Supplementary note: mutations in an antibody Fv directed at the CowN protein of Vibrio

Target, the N(2)-fixation sustaining protein CowN from Vibrio: MTMQTTIVRTQSQYSPISDEVKTEEMLDRVLGLIDNFKQDNKFWQHFKQKAIAMKNGQGPKTDAQFLLHSNVYYLRELFEDCEDEEGLNILEELERDCF
Starting antibody Fv, heavy chain (VH) and light chain (VL): VH: EVQLVESGGNLVQPGGSLRLSCEVSGFDISDSLLSWVRQAPGQGLEWLSIILSKKLIRYAESVKDRFTISRPDSKNTLYLQMNSLRAEDTGTYFCARLDGYPYQGMDVWGQGTTVTVSS VL: DIQMTQSPSSLSASVGDRVTITCQASQDIGDNLNWYQQKPGKAPKLLIYGADNLHTGVSSKFSGSGSGTHFTLTISSLQPEDIATYYCQQQNFTPLSFGGGTKVEIK

Structure prediction before any mutation:
């Protein structure tokens, strides 16, 4: 079940520069929250390892999108637990653009 | 209860086509990573494809351009369209759910459906 | 692509033996390594995820270890119900490659 019904807005069927920038910004934000609040959490430490590898250019570029979009429920919980309202807004934009 | 049930396996001629289905129950298919994995008789497991959305799909090189994974918005069903089938595509085809890419593995599997490509 | 080399391809051991299976990745995959058990005629079953985490409901006789490129699955005391083929799988990057499998039998 999707979180919210949103209209996927794209200027074309393919807009890789915007998606890559948003993906990178989200990864950076999540890494910051993990470092500050989730140091002892095994799930988030595994997430961090993968995110760092992707930021370092490892693996297919689309795998970062798999990482983020497959973990939306966990990301929402993280942002809620850390009271990161801007993170919640960015997450909602990513959900809307992907669906 | 979380379940995956494959169907559509059949005997088909080389060069033919076949569509496999994976019926999903007990979880929201739209938020899950779903994958197809096959196993030739007496052989190991081979990852084929993964889908999260229409935009987020990857394929193994061995089936790229011949197989298409899809998940129509209005159904709790995952599909694998297989075209230009070859004898080496013979095997049992499983659908599987990944819970939380990249962390938790393929935690739910169907029982498989058998495809035979034979002249 | 990441190649997974699993060894041995088969083994026979006595009831009660400690069994160790190894898996080698062609590049560093961190701890993104899963282990599966597949009994004849059945679907695979997840045993271990993230190199060393026991999946819910799996016996503690199974344990995993390793990181980077070298990983092991250990069965602490082999029993008849453990006759199966065991597969490792990397989940670091697509394609999500499996090892070739290790068939375990009782002498």
């Amino acid at each position: 079940m999707t979180m919210q019904t949103t209209i996927v807005r794209t200027q074309s069927q393919y807009s890789p520069i915007s998606d890559e920038v948003k993906t990178e910004e989200m990864l950076d934000r999540v890494l910051g929250l993990i470092d500050n609040f989730k140091q002892d959490n095994k799930f988030w430490q595994h997430f961090k390892q993968k995110a760092i590898a992707m930021k370092n250019g490892q693996g297919p570029k689309t795998d970062a999108q798999f990482l983020l979009h497959s973990n939306v429920y966990y990301l929402r919980e993280l942002f809620e637990d850390c009271e990161d309202e801007e993170g919640l807004n960015i997450l909602e934009e990513l959900e809307r653009d992907c669906f | 209860e979380v379940q995956l049930v494959e169907s559509g396996g059949n005997l088909v001629q080389p060069g033919g086509s076949l569509r496999l289905s994976c019926e999903v129950s007990g979880f929201d298919i739209s938020d899950s990573l779903l994958s197809w994995v096959r196993q030739a008789p007496g052989q190991g497991l081979e990852w084929l494809s993964i889908i999260l959305s229409k935009k987020l799909i990857r394929y193994a090189e061995s089936v790229k351009d011949r197989f298409t994974i899809s998940r129509p918005d209005s159904k709790n069903t995952l599909y694998l369209q297989m075209n230009s089938l070859r004898a080496e595509d013979t095997g049992t085809y499983f659908c599987a759910r990944l819970d939380g890419y990249p962390y938790q593995g393929m935690d739910v599997w169907g029982q498989g459906t058998t495809v035979t490509v034979s002249s | 692509d990441i190649q997974m080399t699993q060894s041995p391809s088969s083994l026979s051991a006595s009831v009660g033996d400690r069994v160790t299976i190894t898996c080698q990745a062609s590049q560093d995959i961190g701890d993104n390594l899963n282990w599966y058990q597949q009994k004849p005629g059945k679907a695979p079953k997840l045993l271990i995820y993230g190199a060393d985490n026991l999946h819910t409901g799996v016996s503690s006789k199974f344990s995993g270890s390793g990181s980077g490129t070298h990983f092991t699955l250990t069965i602490s005391s082999l029993q008849p119900e453990d006759i199966a083929t065991y597969y490792c799988q990397q989940q670091n990057f697509t394609p999500l490659s499996f090892g070739g499998g290790t068939k375990v039998e009782i002498k």

The site on CowN was mostly helical. One helical stretch supplied F43, H46, F47, Q49, K50, A53 and M54, and another supplied T62, D63, Q65, F66, L67, H69, S70 and N71. The loop residues Q58, G59 and P60 lay between them, and D97, C98 and F99 came from the C-terminal end. The surface was therefore mixed, with exposed aromatic and aliphatic side chains next to an acid (D63) and a base (K50). Residues are numbered sequentially along each chain, not by an antibody scheme; binder residues are marked VH or VL, and all others belong to CowN.

In the starting Fv, VH L33, I50, L52, L56, R58 and Y101 all packed against F66. R58 also formed a salt bridge with D63, and Y101 a hydrogen bond with it. VH K55 bonded to the backbone of D97, P102 packed on K50 and L67, and Y103 packed on F43 and H46. On the VL side, D31 bonded to H46, N53 to K42, and the backbones of Q91 and N92 to K50. F93 packed on M54, Q58, G59, P60 and D63, while T94 held D63 through both its backbone and its side chain.

No binding was measured: the structures and all effects on affinity are model predictions. Each mutant was built on the parent, meaning the best design at that point, and replaced it only if its predicted affinity was higher.

The first mutant, VH D31L, left predicted affinity about unchanged, and the parent was kept. D31 lies in CDR-H1 and had no steady contact with CowN; neither did L31. The one difference was a new hydrogen bond from VH S53 to the backbone of C98. Exchanging an acid for an aliphatic side chain probably mattered little because the position did not engage the target.

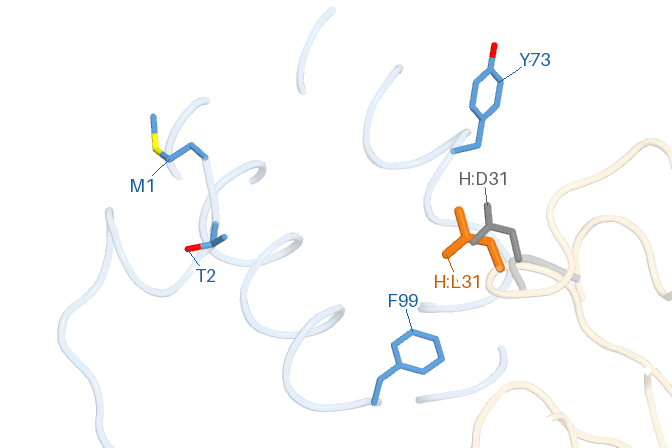
Close-up of VH D31L with CowN residues M1, T2, Y73 and F99; the old side chain is gray, the new one orange and the target blue. The close-ups each come from a single predicted structure, whose polar contacts are dashed; the description keeps to bonds found in a majority of the models.

The VH S30H + Y101R mutant showed a decrease in predicted affinity. S30, in CDR-H1, had only grazed F99, whereas Y101, in CDR-H3, had bonded to D63 and packed on F66. The model could not place the mutant reliably, so its new contacts are unknown. Arginine might have paired with D63 by charge, but it lacks the aromatic ring that had covered F66, which may explain part of the loss. The two mutations were not separated.

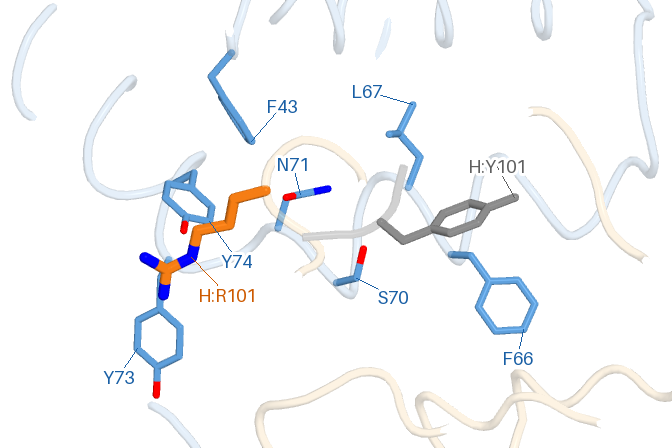
Close-up of VH Y101R, laid onto the parent's pose, with F43, F66, L67, S70, N71, Y73 and Y74 of CowN.

With VH G100A + Y103S, predicted affinity again decreased relative to the same parent. Both residues sit in CDR-H3. G100 had made slight contact with S70 and N71, and Y103 had packed on F43 and H46. No dependable pose was obtained for the mutant. Serine is small and has no ring, so it probably left F43 and H46 poorly covered, although a contribution from G100A cannot be excluded.

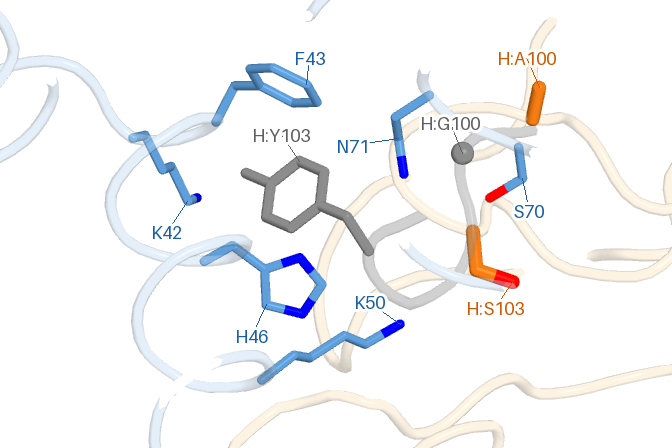
Close-up of VH Y103S and G100A with K42, F43, H46, K50, S70 and N71 of CowN.

Combining VH L33Y with VL T94D gave a large decrease in predicted affinity. In the parent, L33 of CDR-H1 packed on F66 and S70, and T94 of CDR-L3 bonded to D63 through backbone and side chain while also packing on it. The mutant's binding mode was not predicted with confidence. Aspartate at position 94 would set one negative charge against another at D63, a likely source of trouble. The pair alone could not show how much L33Y contributed.

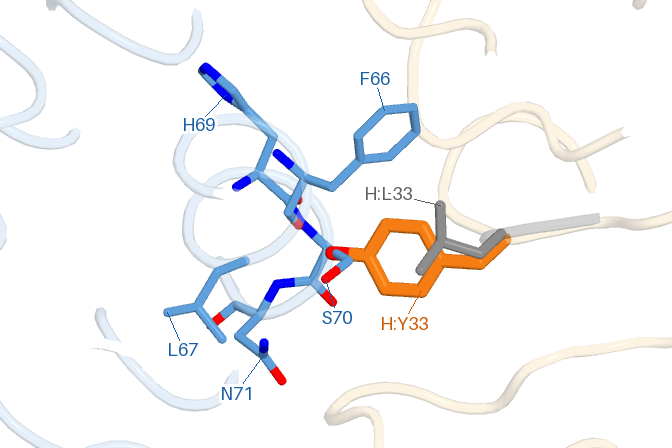
Close-up of VH L33Y, laid onto the parent's pose, with F66, L67, H69, S70 and N71 of CowN.

VL F93Y, a single mutation in CDR-L3, decreased predicted affinity. F93 had packed on M54, Q58, G59, P60 and D63, a broad contact for one side chain. The pose of the mutant was uncertain. Tyrosine keeps the ring but adds a polar hydroxyl, and the extra bulk or polarity may not have suited this closely packed spot.

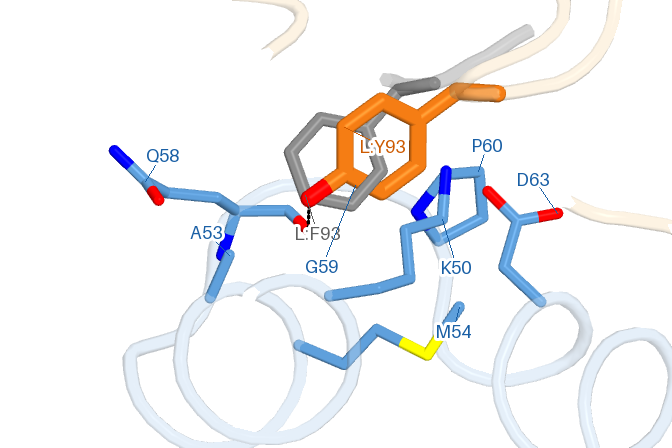
Close-up of VL F93Y with K50, A53, M54, Q58, G59, P60 and D63 of CowN.

VL N32Q left predicted affinity about the same, so the parent stayed in place. N32, in CDR-L1, had brushed K50; Q32 lightly touched both H46 and K50. Elsewhere, the hydrogen bond from VL N53 to K42 and the packing of VL F93 on P60 disappeared. Glutamine is a longer side chain with the same neutral amide, so little new chemistry was offered to K50.

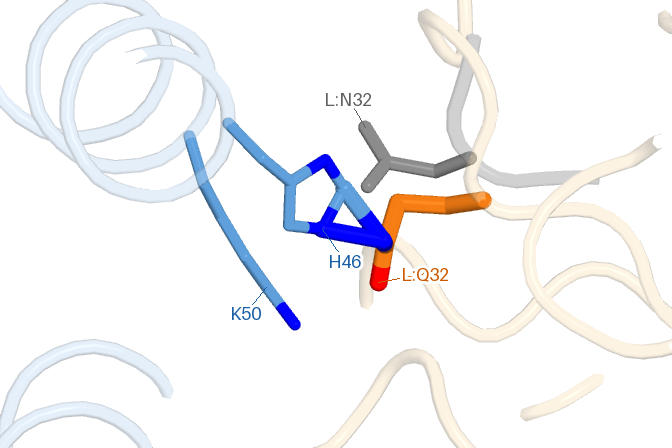
Close-up of VL N32Q with H46 and K50 of CowN.

The mutant carrying VH R58V + VL F93S had decreased predicted affinity. R58, in CDR-H2, had packed on P60 and F66 and formed the salt bridge with D63; F93 had made its wide contact around M54 to D63. The model settled on no clear arrangement for the replacements. Valine cannot carry the charge, and serine cannot fill the space of a phenylalanine, so either change could have been costly.

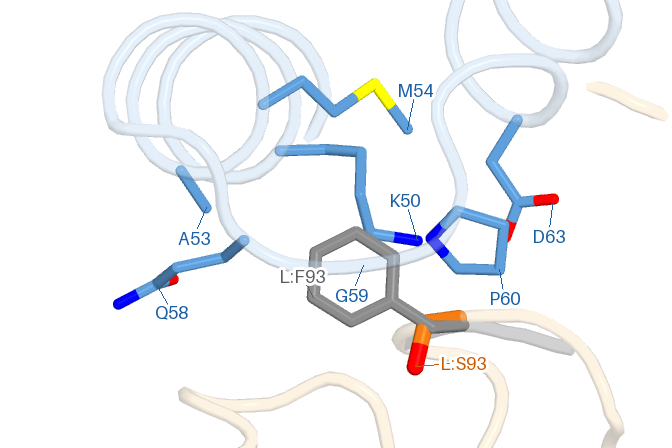
Close-up of VL F93S, laid onto the parent's pose, with K50, A53, M54, Q58, G59, P60 and D63 of CowN.

VH L52F + L56W also produced a decrease in predicted affinity. These CDR-H2 leucines lay side by side on the target: L52 packed on F66, H69 and S70, and L56 on Q65, F66 and H69. How the larger residues would sit was not resolved. Both replacements remain hydrophobic, so added size is the more plausible problem, but the test does not tell which of the two was responsible.

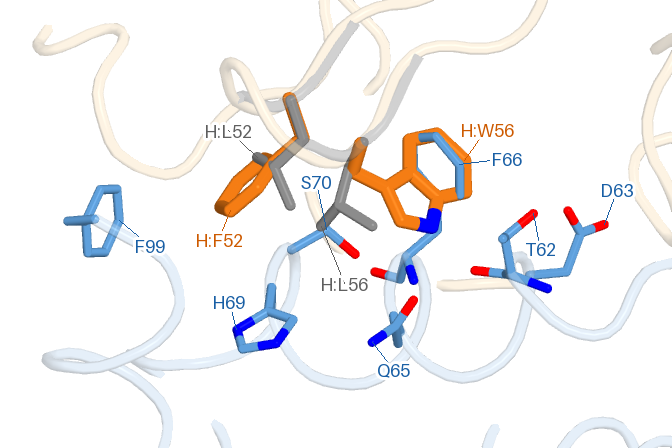
Close-up of VH L56W and L52F, laid onto the parent's pose, with T62, D63, Q65, F66, H69, S70 and F99 of CowN.

In VL F93L + T94I, two neighbouring CDR-L3 residues changed together and predicted affinity decreased. The parent had F93 packed across M54, Q58, G59, P60 and D63, with T94 bonded to D63. The mutant's contacts could not be assigned. Isoleucine has no hydroxyl with which to replace the side-chain bond to D63, and leucine has no aromatic ring; the separate costs are unknown.

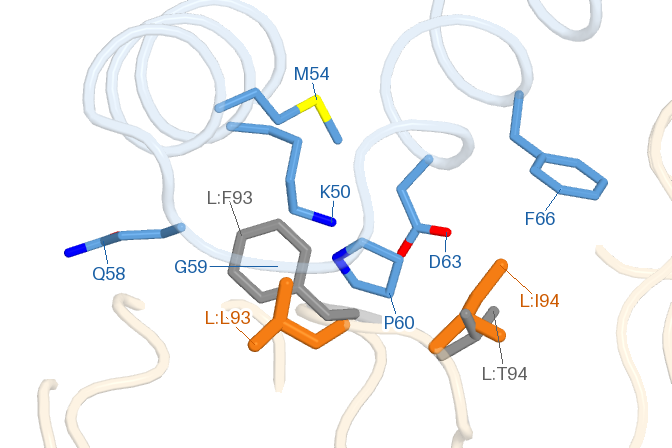
Close-up of VL F93L and T94I, laid onto the parent's pose, with K50, M54, Q58, G59, P60, D63 and F66 of CowN.

VH I57V + VL Q91R decreased predicted affinity as well. I57, in CDR-H2, had made only marginal contact with F66, while Q91, in CDR-L3, had used its backbone to bond to K50. The mutant's placement was unreliable. Arginine is bulky and carries the same positive charge as K50, which may have disfavoured it here, but the pairing prevents a firm assignment.

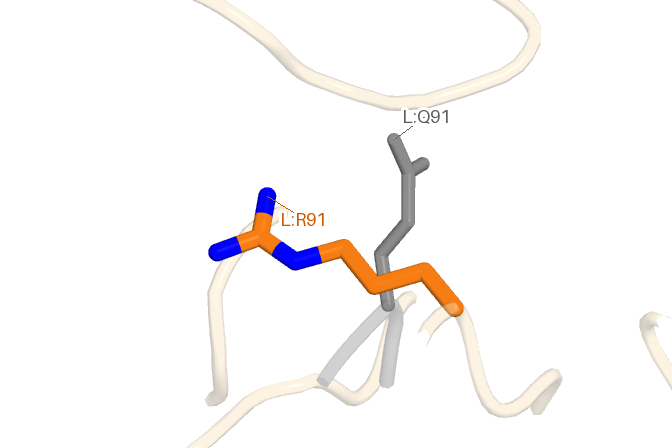
Close-up of VL Q91R, where no CowN residue is close enough to be drawn.

VH I50R, made alone, decreased predicted affinity. I50 belongs to CDR-H2 and had packed on F66. No trustworthy pose emerged for R50. A long, charged side chain is a poor substitute for an aliphatic one against a phenylalanine, and this probably outweighed any attraction to the nearby acid D63.

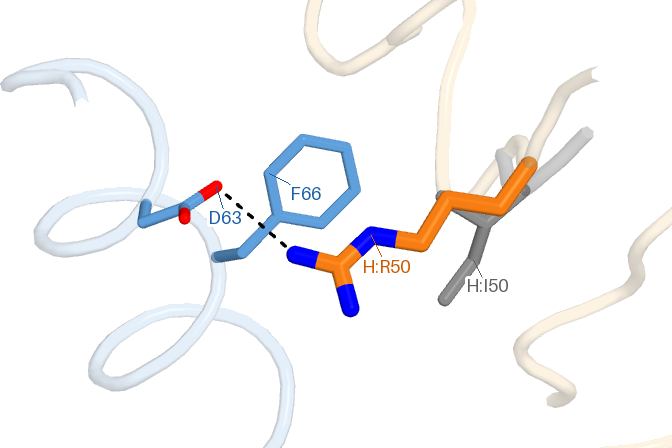
Close-up of VH I50R with D63 and F66 of CowN.

For VH D99I + VL D31Y, predicted affinity was about unchanged and the parent was retained. D99, in CDR-H3, had no steady contact with CowN, and I99 had none either. At VL position 31, in CDR-L1, the hydrogen bond from aspartate to H46 gave way to packing of tyrosine on the same histidine. One kind of contact with H46 may simply have compensated for the other.

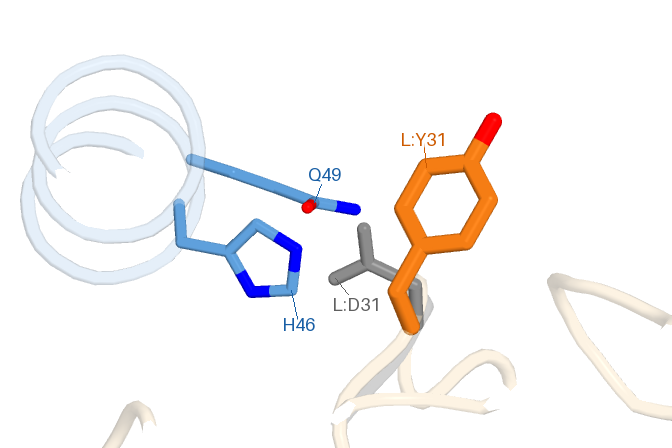
Close-up of VL D31Y with H46 and Q49 of CowN.

VH R58W + G100I lowered predicted affinity. R58 had supplied the salt bridge with D63 and packing on P60 and F66; G100 had touched S70 and N71 lightly. The model offered no secure view of the mutant interface. Tryptophan could offer packing but no charge for D63, and isoleucine is much bulkier than glycine, so both are candidate causes.

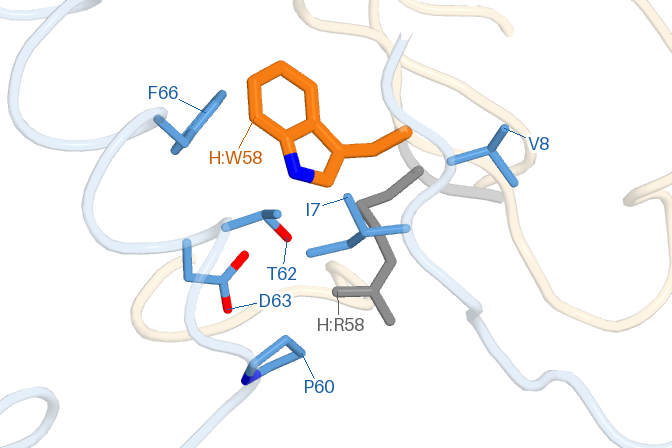
Close-up of VH R58W with I7, V8, P60, T62, D63 and F66 of CowN.

The VH R58Q + VL N32D mutant increased predicted affinity and became the new parent. Q58 gave up the salt bridge with D63 and the packing on P60 and F66, and formed a hydrogen bond with T62. D32, by contrast, gained a hydrogen bond with H46 and a salt bridge with K50, where N32 had barely made contact. The packing of VH L33 on S70 and the backbone bond from VL Q91 to K50 were lost. An acid opposite the lysine is a plausible source of the gain, but the two mutations came together and neither can be credited alone.

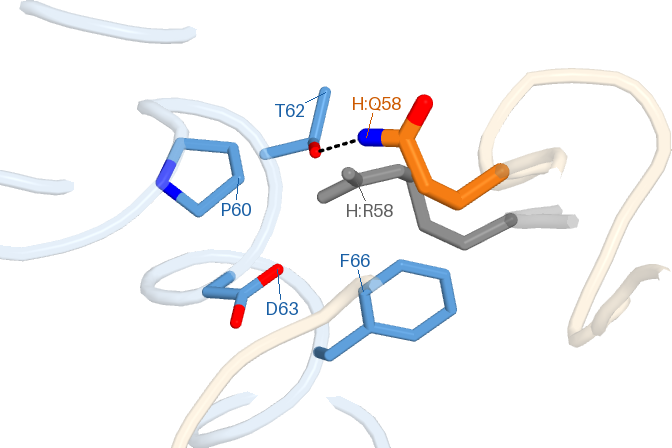
Close-up of VH R58Q with P60, T62, D63 and F66 of CowN.

On this new parent, VL T94S decreased predicted affinity. S94 kept both hydrogen bonds to D63, one from its backbone and one from its side chain, but packed on P60 where T94 had packed on D63. Serine differs from threonine only by the missing methyl group, so the loss probably reflects that small piece of packing surface.

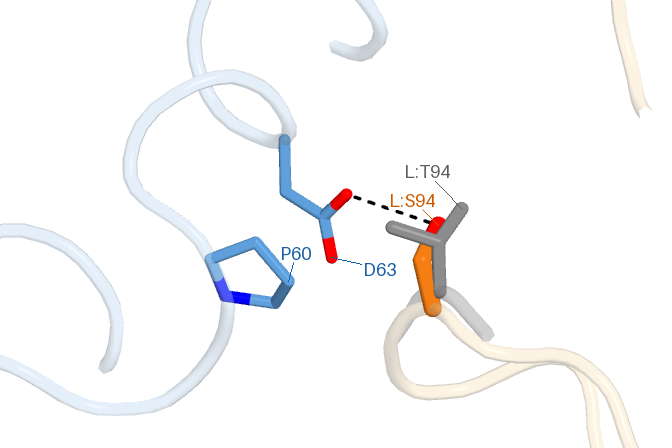
Close-up of VL T94S with P60 and D63 of CowN.

VL G30L + N92F increased predicted affinity, and both mutations were carried forward. G30, in CDR-L1, had made no steady contact; L30 packed on H46 and Q49. In CDR-L3, F92 kept the backbone hydrogen bond to K50 and added packing on K50 and A53. The backbone bond from VL Q91 to K50 returned, while VH S53 lost its packing on F99 and VH Y101 its backbone bond to N71. The added hydrophobic surface likely helped, but the shares of the two mutations are not known.

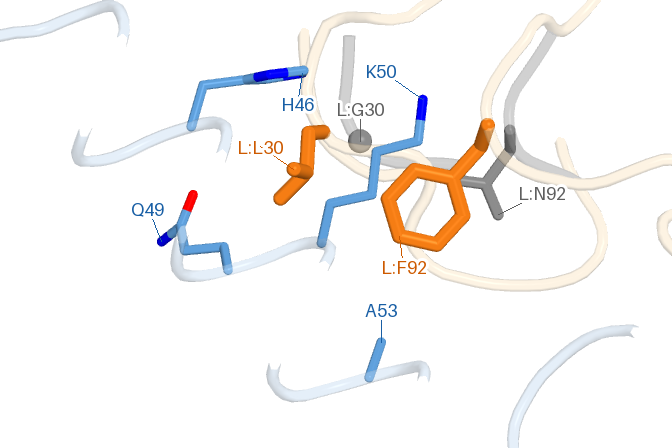
Close-up of VL N92F and G30L with H46, Q49, K50 and A53 of CowN.

VH L33Y, now tested alone, increased predicted affinity and entered the parent. L33 had packed on F66; Y33 instead packed on H69 and S70 and formed a hydrogen bond with H69. VH Q58 and VL T94 gained packing on F66, VH Y103 gained a hydrogen bond with N71, and VH L52 lost its packing on H69. Tyrosine can both pack and hydrogen-bond, which probably suited H69 better than leucine did. In the earlier L33Y + T94D mutant, then, L33Y need not have been the harmful part, although the parent had changed in between.

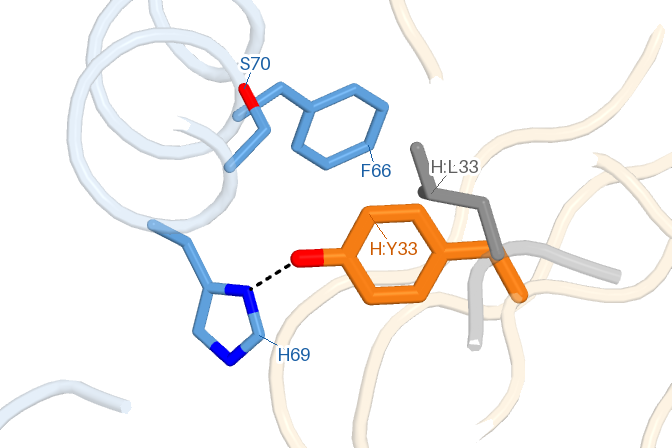
Close-up of VH L33Y with F66, H69 and S70 of CowN.

VH P102Q + VL T94S caused a large decrease in predicted affinity, and the parent was unchanged. P102, in CDR-H3, had lightly touched K50 and S70; Q102 touched only S70. S94 again kept both bonds to D63 but packed on P60 rather than on D63 and F66. VH Y33 gained packing on F66, L52 exchanged F66 for H69, Q58 gained a bond to D63, and Y103 lost its bond to N71. The missing methyl of T94 fits the direction of the change, as it did when T94S was made alone, but these contacts do not explain its size.

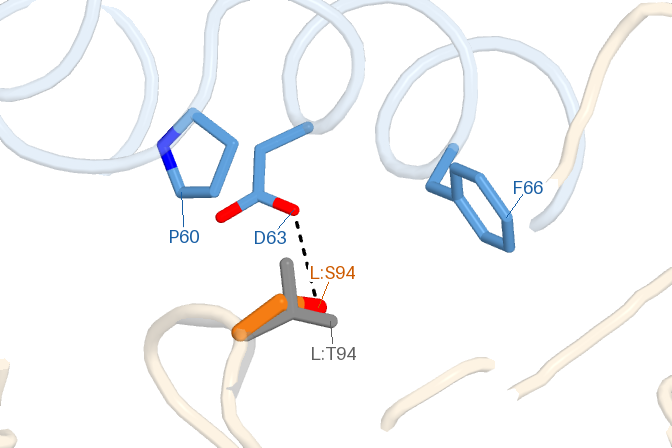
Close-up of VL T94S with P60, D63 and F66 of CowN.

The best design overall was thus the parent carrying VH L33Y + R58Q and VL G30L + N32D + N92F: VH: EVQLVESGGNLVQPGGSLRLSCEVSGFDISDSYLSWVRQAPGQGLEWLSIILSKKLIQYAESVKDRFTISRPDSKNTLYLQMNSLRAEDTGTYFCARLDGYPYQGMDVWGQGTTVTVSS VL: DIQMTQSPSSLSASVGDRVTITCQASQDILDDLNWYQQKPGKAPKLLIYGADNLHTGVSSKFSGSGSGTHFTLTISSLQPEDIATYYCQQQFFTPLSFGGGTKVEIK

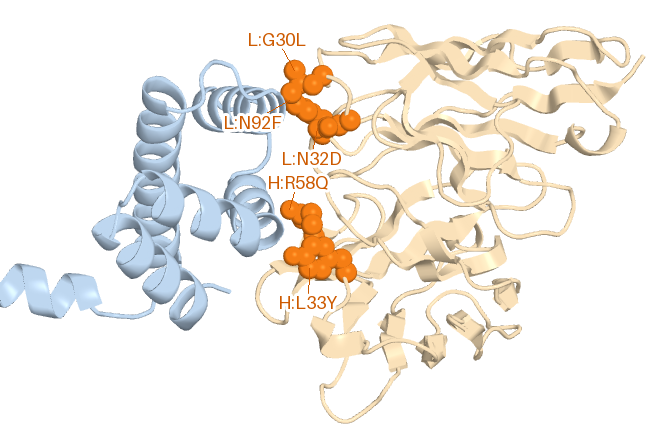
The whole final complex, with CowN in pale blue, the Fv in pale orange, and the side chains that differ from the start as orange spheres.

Its predicted affinity was far higher than that of the starting Fv, and its interface was modelled with confidence. Taken together, the predictions favor a binder that treats this site as three neighbouring patches.

Around F66 and H69, they favor aliphatic side chains at VH 50, 52 and 56 and a tyrosine at VH 33. Arginine at VH 50 was unfavorable by itself, and enlarging L52 and L56 together was also unfavorable, though the two were never separated. At VH 58, glutamine was accepted alongside VL N32D, so the salt bridge from R58 to D63 was not indispensable in that setting; valine and tryptophan appeared only in losing pairs.

Around D63 and the 58–60 loop, the predictions favor phenylalanine at VL 93 and threonine at VL 94. Even an added hydroxyl at 93, or a lost methyl at 94, lowered predicted affinity. An acid at VL 94 is best avoided, although it was tested only in a pair.

Around H46 and K50, they favor an acid at VL 32, a hydrophobic side chain at VL 30 and an aromatic one at VL 92, with the caveat that these gains came from paired mutations. VL 31 appeared tolerant, since aspartate and tyrosine both engaged H46. Y103 of VH is worth keeping for F43 and H46, because its only replacement, serine, was part of a losing pair. Positions without steady contact, such as VH 31, offered little to gain in these predictions.